# Substitutions in an antibody Fv against a PemK/MazF family toxin

The target, a type II toxin-antitoxin system PemK/MazF family toxin from an unclassified Methanohalophilus (possibly one domain of it): MRRDVILCQITSRKPADNCAVYVSDSDLSEGSLRQGSWVRVNKIFTMESSNVLKIIGNVHLYKQKEIQNKLLKLFL

The starting heavy-chain and light-chain variable domains: VH: EVQLVESGGGLVQPGGSLRLSCAASGFTFSDYGIHWVRQAPGKGLEWVASILLFFGFIYYADSVKGRFTISADTSKNTAYLQMNSLRAEDTAVYYCARGVDEYSNSPFEDFLYWGQGTLVTVSS VL: DIQMTQSPSSLSASVGDRVTITCRASQSIGSDLAWYQQKPGKAPKLLIYSASSLESGVPSRFSGSRSGTDFTLTISSLQPEDFATYYCQQLDSLPLTFGQGTKVEIK

The two are predicted to dock like this:
Amino acid sequence: MRRDVILCQITSRKPADNCAVYVSDSDLSEGSLRQGSWVRVNKIFTMESSNVLKIIGNVHLYKQKEIQNKLLKLFL
Amino acid sequence: EVQLVESGGGLVQPGGSLRLSCAASGFTFSDYGIHWVRQAPGKGLEWVASILLFFGFIYYADSVKGRFTISADTSKNTAYLQMNSLRAEDTAVYYCARGVDEYSNSPFEDFLYWGQGTLVTVSS
Amino acid sequence: DIQMTQSPSSLSASVGDRVTITCRASQSIGSDLAWYQQKPGKAPKLLIYSASSLESGVPSRFSGSRSGTDFTLTISSLQPEDFATYYCQQLDSLPLTFGQGTKVEIK
């Protein structure tokens, strides 16, 4: 069964807009980051799930909620 | 020191094939995006293809879809551009570039480090 | 496809002059725009990212700005080593597209 996932761009450069959420290594419940990154909730794209070869980790629930809230604000 | 070195350019007839290489050093190859950009003689820059190595995402310009294949061999720290069914309009200097973002998941990143390019000439 | 229109296509200026190059996007790209410098026979070099942020090691005489879909690269006091062609690139949507370039010549 083919499934698409919805993704947000992640970048090491702070975006010029207010649509990004900073994520550092301490925000991960699993995995690690060598440096903090910005999750751009306004840069959304889709990918077939079979093309996603690796997962770095998972963010803690508090960060998941922060990202979700930022994303929801785009539509309100 | 981040370095990218393209090779494999040359003269090829229309309909022919050529494989370009982009040998990388000075960074963790599998964590970054590698992007191919070409420049026809006396002309501007044209994005061709991207491979985001960590996640395995691949993107092509419409002008090369079905004819070009981007790939990589992480054991050799080398990206490749296999060019088939070459046309005169494919004549260009081909650059490879490394994107700025570690663990990039999209081609929408700045191209921070560039190789010096390799010339491909498609002519009878 | 997003068209990036640069102007002028070429210009000549004297050392010390303020030089302004513009790039217009055919639709909104936010601030997802980069500027590159390319000298003859060399690969492009990143100057500006995110429309206005100066890349590390780039002289402070270079700056970038945005007004809507119009983007400007400014060289505040032109130097002899600034002879080059300048390209903008939009990073908002595929295909990634560049402007056609602006050649800057030193008188």

The site on the target combined hydrophobic strand residues (L7, F45, M47), a loop running from Q9 to D17, and the basic side chains of R13, R34, R40, K43 and K54. Residues are numbered sequentially along each chain, not by an antibody scheme.

All structures and outcomes here came from a model's predictions, and none was measured. Each candidate was compared with the baseline, the best design up to that point, and its substitutions were carried forward only if it became the new baseline.

## 1. Heavy-chain N105→L

N105, in CDR-H3, hydrogen-bonded to the backbone of target C8 and I10 and lay against F45. With leucine there, the candidate scored below the baseline. The model could not place it reliably. Leucine is similar in size but has no amide, so it probably left those backbone groups without a partner.

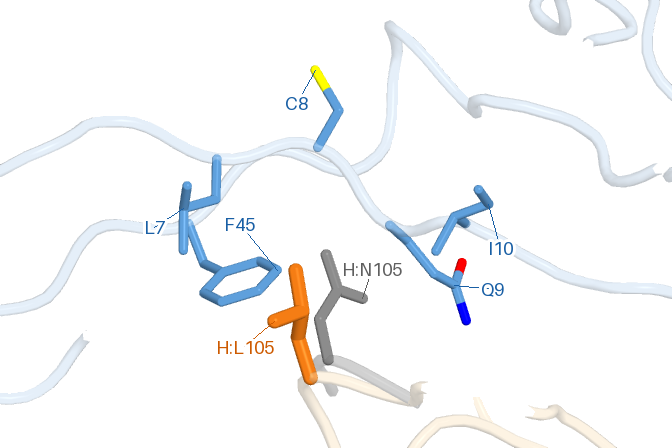
Heavy-chain N105→L near target C8, I10 and F45, with the old side chain gray, the new one orange and target residues blue. Each close-up shows one of several predicted models, with close polar atoms joined by dashes; the text goes by what most predictions agree on, which may be fewer bonds.

## 2. Heavy-chain N105→E

Glutamate replaced the same asparagine beside target C8, I10 and F45. This was predicted to be harmful, and the docking was uncertain. Although polar, glutamate is longer and, when charged, cannot donate hydrogen bonds, which may have made it a poor match for the target backbone.

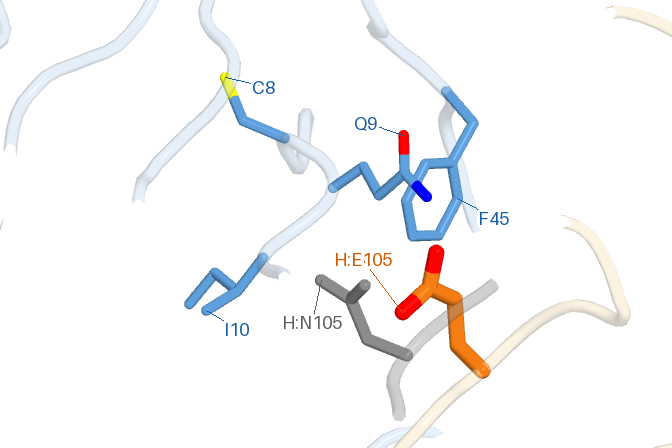
Heavy-chain N105→E with target C8, Q9, I10 and F45.

## 3. Light-chain D32→N and Y49→T

D32, in CDR-L1, formed salt bridges with target R40 and K43, while the framework residue Y49 rested against target R13 and hydrogen-bonded to it. The pair ranked worse. No dependable complex emerged, and either the lost charge or the lost ring could have been responsible.

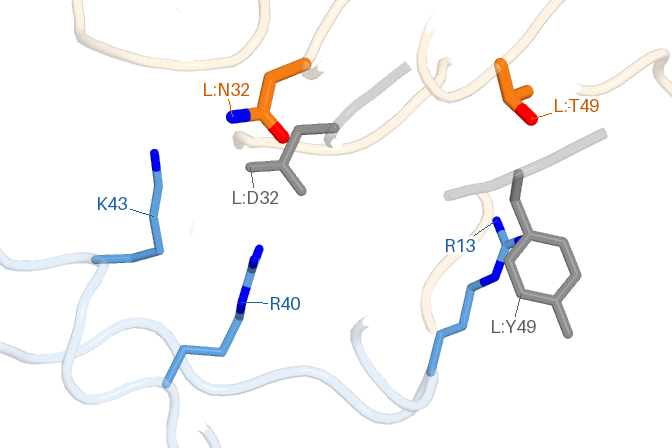
Light-chain D32→N and Y49→T with target R13, R40 and K43.

## 4. Heavy-chain F54→I and light-chain E55→A

F54, in CDR-H2, leaned on target K54 and I56, and E55, in CDR-L2, made a salt bridge with target R13. Together the substitutions were predicted to be harmless, but brought no gain and were not kept. The isoleucine still met I56, while the alanine had no lasting contact. R13 had other partners, including heavy-chain D110, which may have cushioned the loss.

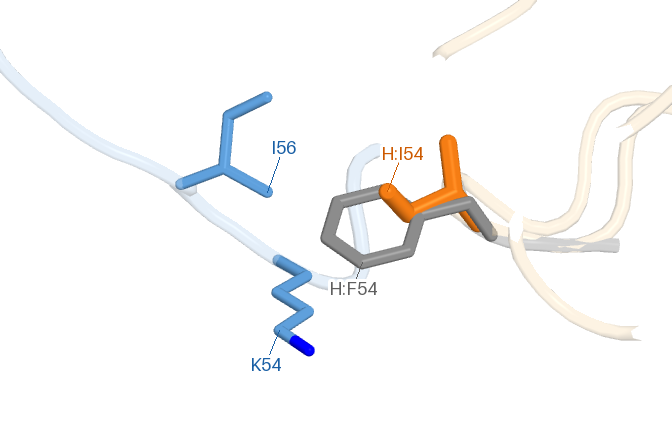
Heavy-chain F54→I with target K54 and I56.

## 5. Heavy-chain Y103→G and N105→P

Y103, in CDR-H3, hydrogen-bonded to target R34 and touched I56, and N105 held the backbone of target C8 and I10. By the model, this candidate was far less likely to bind. Its position on the target was unresolved. Both side chains' contacts were presumably lost, and glycine and proline could also have reshaped the loop.

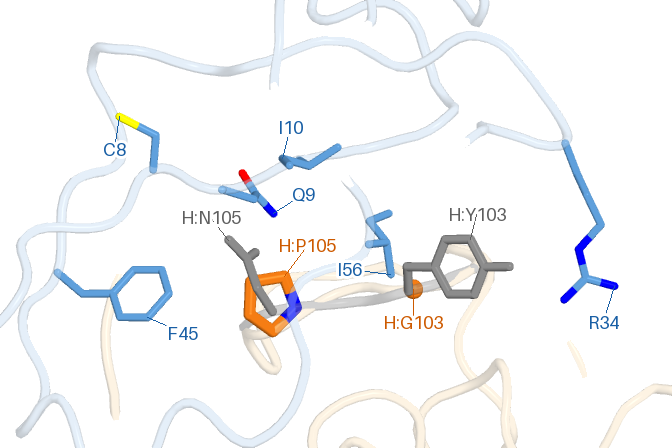
Heavy-chain Y103→G and N105→P with target C8, I10, R34, F45 and I56.

## 6. Heavy-chain S106→F

S106, in CDR-H3, sat against target F45. Phenylalanine scored level with the baseline and was set aside. The ring reached target L7 as well as F45, but heavy-chain N105 lost touch with F45 and Y103 with I56. The extra bulk seemed to trade one set of contacts for another.

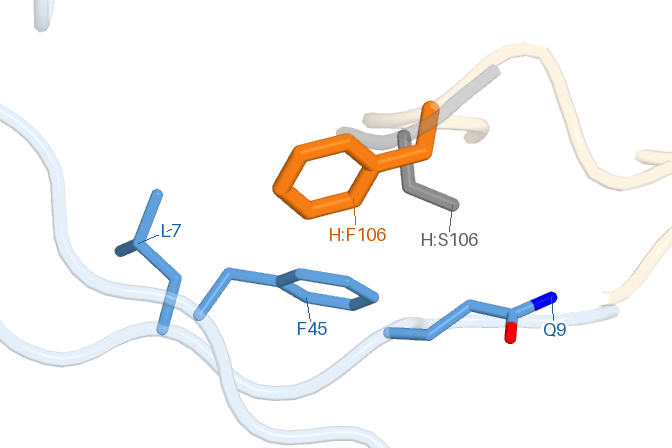
Heavy-chain S106→F with target L7, Q9 and F45.

## 7. Heavy-chain N105→S

Serine took the place of the amide that bonded to the backbone of target C8 and I10. The candidate ranked far worse, with no trustworthy placement. A hydroxyl can form hydrogen bonds, but this one was probably too short to span the same groups.

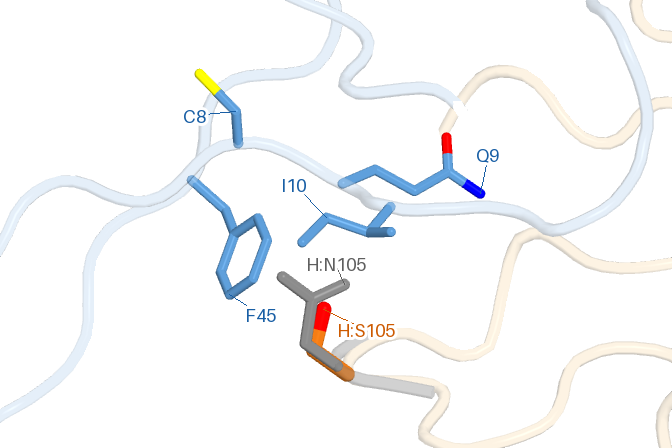
Heavy-chain N105→S with target C8, Q9, I10 and F45.

## 8. Heavy-chain N105→K

Lysine was tried at the same spot, facing target C8, I10 and F45. It scored far below the baseline, and the model settled on no clear arrangement. Taken with the other replacements, this suggested that the position needed asparagine's particular reach and its ability to both donate and accept hydrogen bonds.

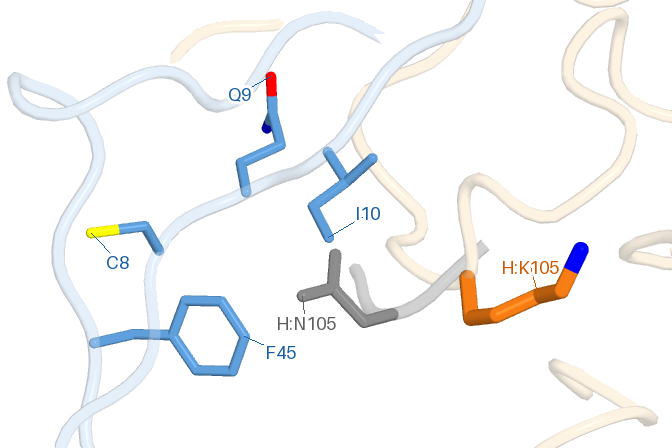
Heavy-chain N105→K with target C8, Q9, I10 and F45.

## 9. Light-chain S50→A and E55→Y

In CDR-L2, S50 only grazed target K14 and A16, and E55 paired with target R13. The combination was predicted to be harmful and gave no reliable structure. Since E55 had been removed without net cost in candidate 4, tyrosine's bulk or the missing serine hydroxyl seemed likelier causes than charge alone.

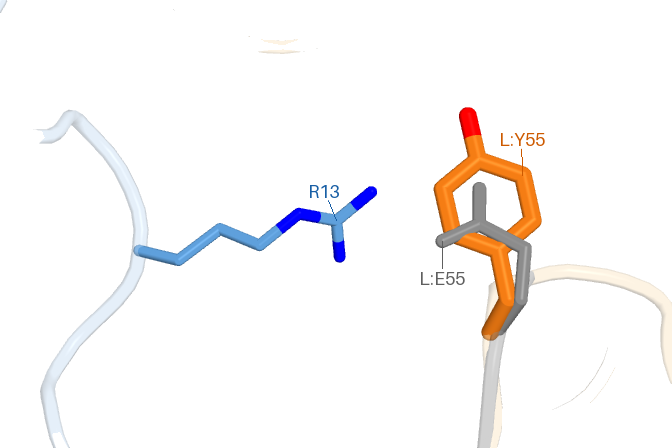
Light-chain E55→Y, laid onto the baseline's pose, with target R13.

## 10. Heavy-chain E102→R

E102, in CDR-H3, lay along target R34 and formed a salt bridge with it. The charge reversal ranked better and became the baseline. R102 lay against target R34 and Q35, and heavy-chain F54 gained a backbone hydrogen bond to target K54, though heavy-chain D31 lost its salt bridge with R34. Arginines can stack despite their like charge, but the contacts did not clearly explain the gain.

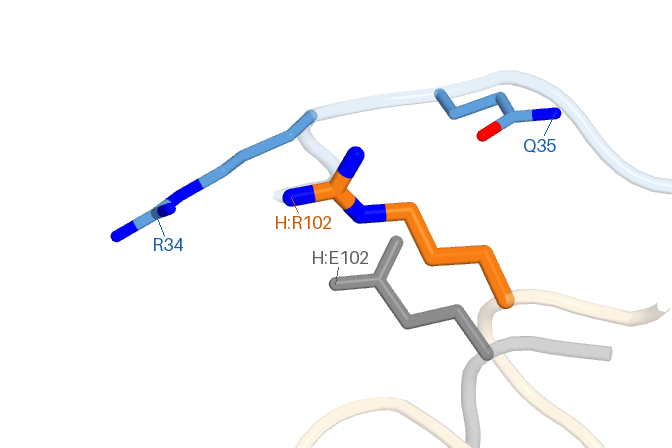
Heavy-chain E102→R with target R34 and Q35.

## 11. Heavy-chain S106→R

The small serine still touched only target F45. Arginine made the design more likely to bind, by the model, and was carried forward. It covered target Q9 as well as F45, and heavy-chain F108 also settled against Q9, while some CDR-H2 contacts fell away. A long, flexible side chain with a polar tip may have suited this mixed surface better than the rigid ring of candidate 6.

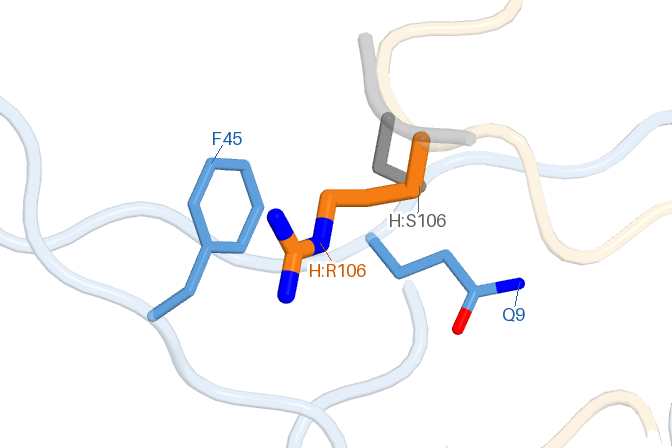
Heavy-chain S106→R with target Q9 and F45.

## 12. Heavy-chain D101→A

D101, in CDR-H3, nestled against target T11 and S12 and hydrogen-bonded to the S12 backbone. Alanine was predicted to be very harmful. It merely brushed target T11, S12 and R13, and light-chain Y49 lost its hydrogen bond to R13. The carboxylate had probably anchored this stretch of the target loop, and added hydrophobic contacts from CDR-H2 did not compensate.

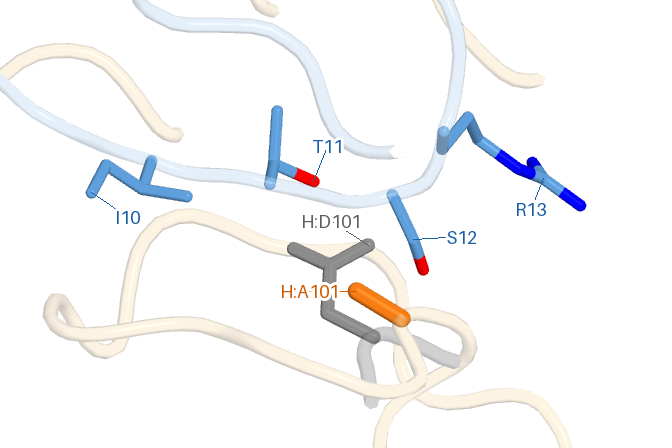
Heavy-chain D101→A with target T11, S12 and R13.

## 13. Light-chain D32→E and Y49→M

D32 bridged target R40 and K43, and Y49 offered its ring and a hydrogen bond to target R13. This candidate scored below the baseline. E32 paired only with R40, and M49 touched R13 without hydrogen bonding. Heavy-chain D101 and F108 also lost their hydrogen bonds to target S12 and Q9. Keeping the charge and the bulk was apparently insufficient, though the two effects could not be separated.

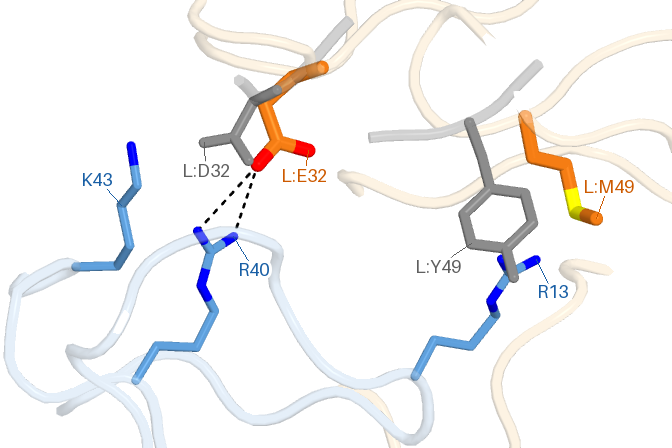
Light-chain D32→E and Y49→M with target R13, R40 and K43.

## 14. Heavy-chain V100→L and F108→Q

In CDR-H3, V100 flanked target R13, while F108 rested on target Q9 and hydrogen-bonded to it through its own backbone. The pair was predicted to be helpful, and both entered the baseline. L100 stayed against R13, and Q108 kept the backbone bond without the ring's packing. Leucine may have fitted the arginine's aliphatic stem better, but the contacts showed no clear cause, and neither substitution was tried alone.

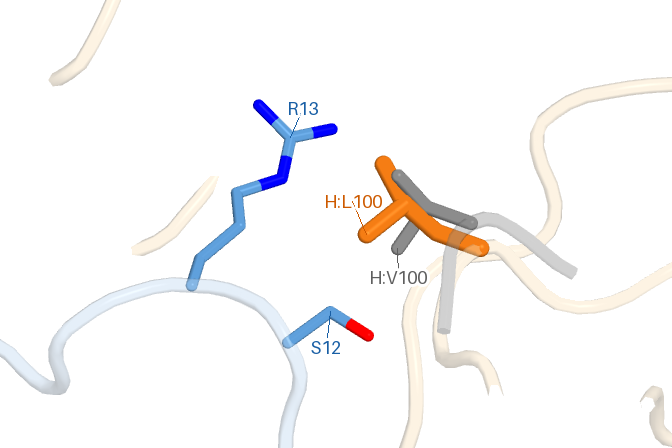
Heavy-chain V100→L with target S12 and R13.

## 15. Heavy-chain R106→E and light-chain D92→F

R106 covered target Q9 and F45, and D92, in CDR-L3, formed a salt bridge with target K43. The result ranked far worse. E106 retained only F45, while F92 lay against K43 and made a backbone hydrogen bond to it, but offered no charge. Losing the Q9 contact, the salt bridge or both could have accounted for the drop.

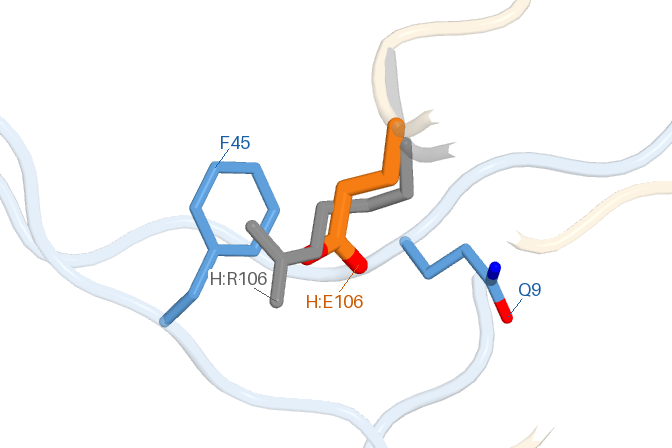
Heavy-chain R106→E with target Q9 and F45.

## 16. Heavy-chain F57→W and light-chain S31→V

F57, in CDR-H2, sat on target M47, and S31, in CDR-L1, scarcely reached target A16. The candidate scored above the baseline and replaced it. W57 kept M47 and added a hydrogen bond to the target N51 backbone, something phenylalanine's ring cannot do. V31 fitted against target A16 and D17, and light-chain S50 gained a bond to the A16 backbone. Either substitution might have outweighed the loss of the salt bridge between heavy-chain D110 and target R13.

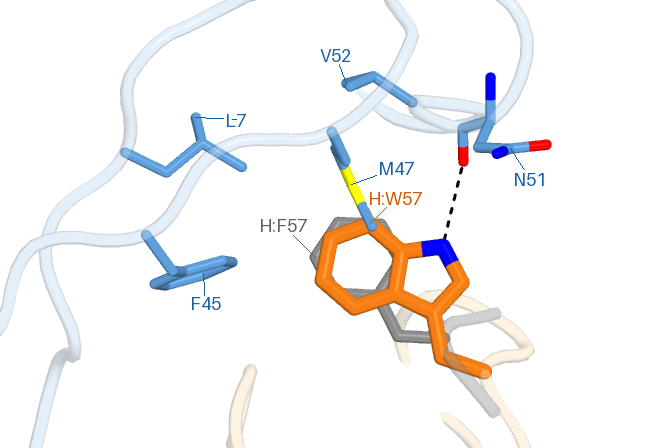
Heavy-chain F57→W with target M47, N51 and V52.

## 17. Heavy-chain Y103→G

By now Y103 lay among target L33, Q35 and I56 and hydrogen-bonded to the R34 backbone. With glycine, the model found binding less likely. G103 made only a faint contact with target I10, and heavy-chain R102 lost its hold on target Q35. The tyrosine therefore seemed both to fill this patch and to steady its neighbor.

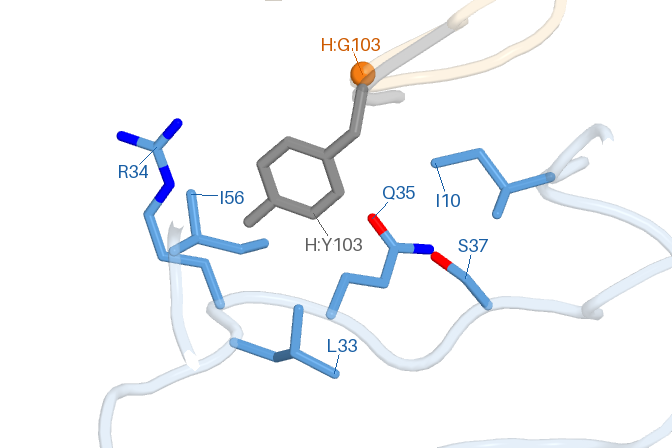
Heavy-chain Y103→G with target I10, L33, R34, Q35 and I56.

## 18. Heavy-chain R102→H and light-chain D32→R

R102 sat near target R34, hydrogen-bonded to Q35 and reached S12 through its own backbone, while D32 paired with target R40 and K43. These substitutions were predicted to be strongly harmful, and the complex could not be modelled with confidence. R32 would have faced like charges, and histidine lacks arginine's reach, so either could have contributed.

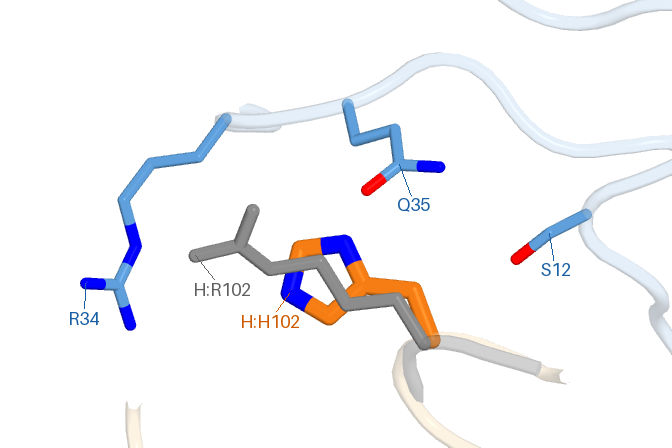
Heavy-chain R102→H, laid onto the baseline's pose, with target S12, R34 and Q35.

## The best design and what the target favored

Candidate 16 was the best overall. It carried heavy-chain F57→W, V100→L, E102→R, S106→R and F108→Q, with light-chain S31→V. It ranked far better than the start, and its interface was predicted with confidence.

Its sequence: VH: EVQLVESGGGLVQPGGSLRLSCAASGFTFSDYGIHWVRQAPGKGLEWVASILLFFGWIYYADSVKGRFTISADTSKNTAYLQMNSLRAEDTAVYYCARGLDRYSNRPQEDFLYWGQGTLVTVSS VL: DIQMTQSPSSLSASVGDRVTITCRASQSIGVDLAWYQQKPGKAPKLLIYSASSLESGVPSRFSGSRSGTDFTLTISSLQPEDFATYYCQQLDSLPLTFGQGTKVEIK

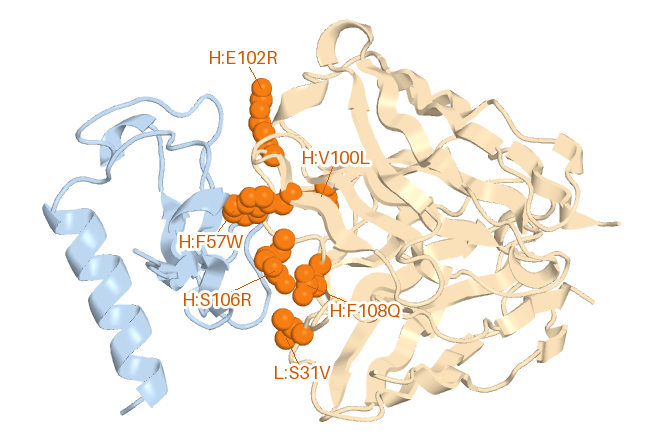
The whole final complex, with the target pale blue, the binder pale orange and side chains that differ from the start as orange spheres.

The predictions favored a CDR-H3 that hydrogen-bonded to the target backbone from C8 to S12, using an asparagine at heavy-chain 105 and an aspartate at 101. They also favored tyrosine at heavy-chain 103, against target L33, Q35 and I56, and arginine at 102 and 106, along target R34 and Q35 and over Q9 and F45. Charge matching alone was thus an unreliable guide.

With support only from paired substitutions, the model preferred to keep light-chain D32 and D92 facing target R40 and K43, and light-chain Y49 against R13. The same caveat applied to heavy-chain W57 by target M47 and N51, heavy-chain L100 by R13, heavy-chain Q108 by Q9, and light-chain V31 by A16 and D17.

The clearest things to avoid, by these predictions, were replacing heavy-chain N105 and stripping the side chain from heavy-chain D101 or Y103. Every candidate that altered light-chain D32, Y49 or D92 also ranked worse.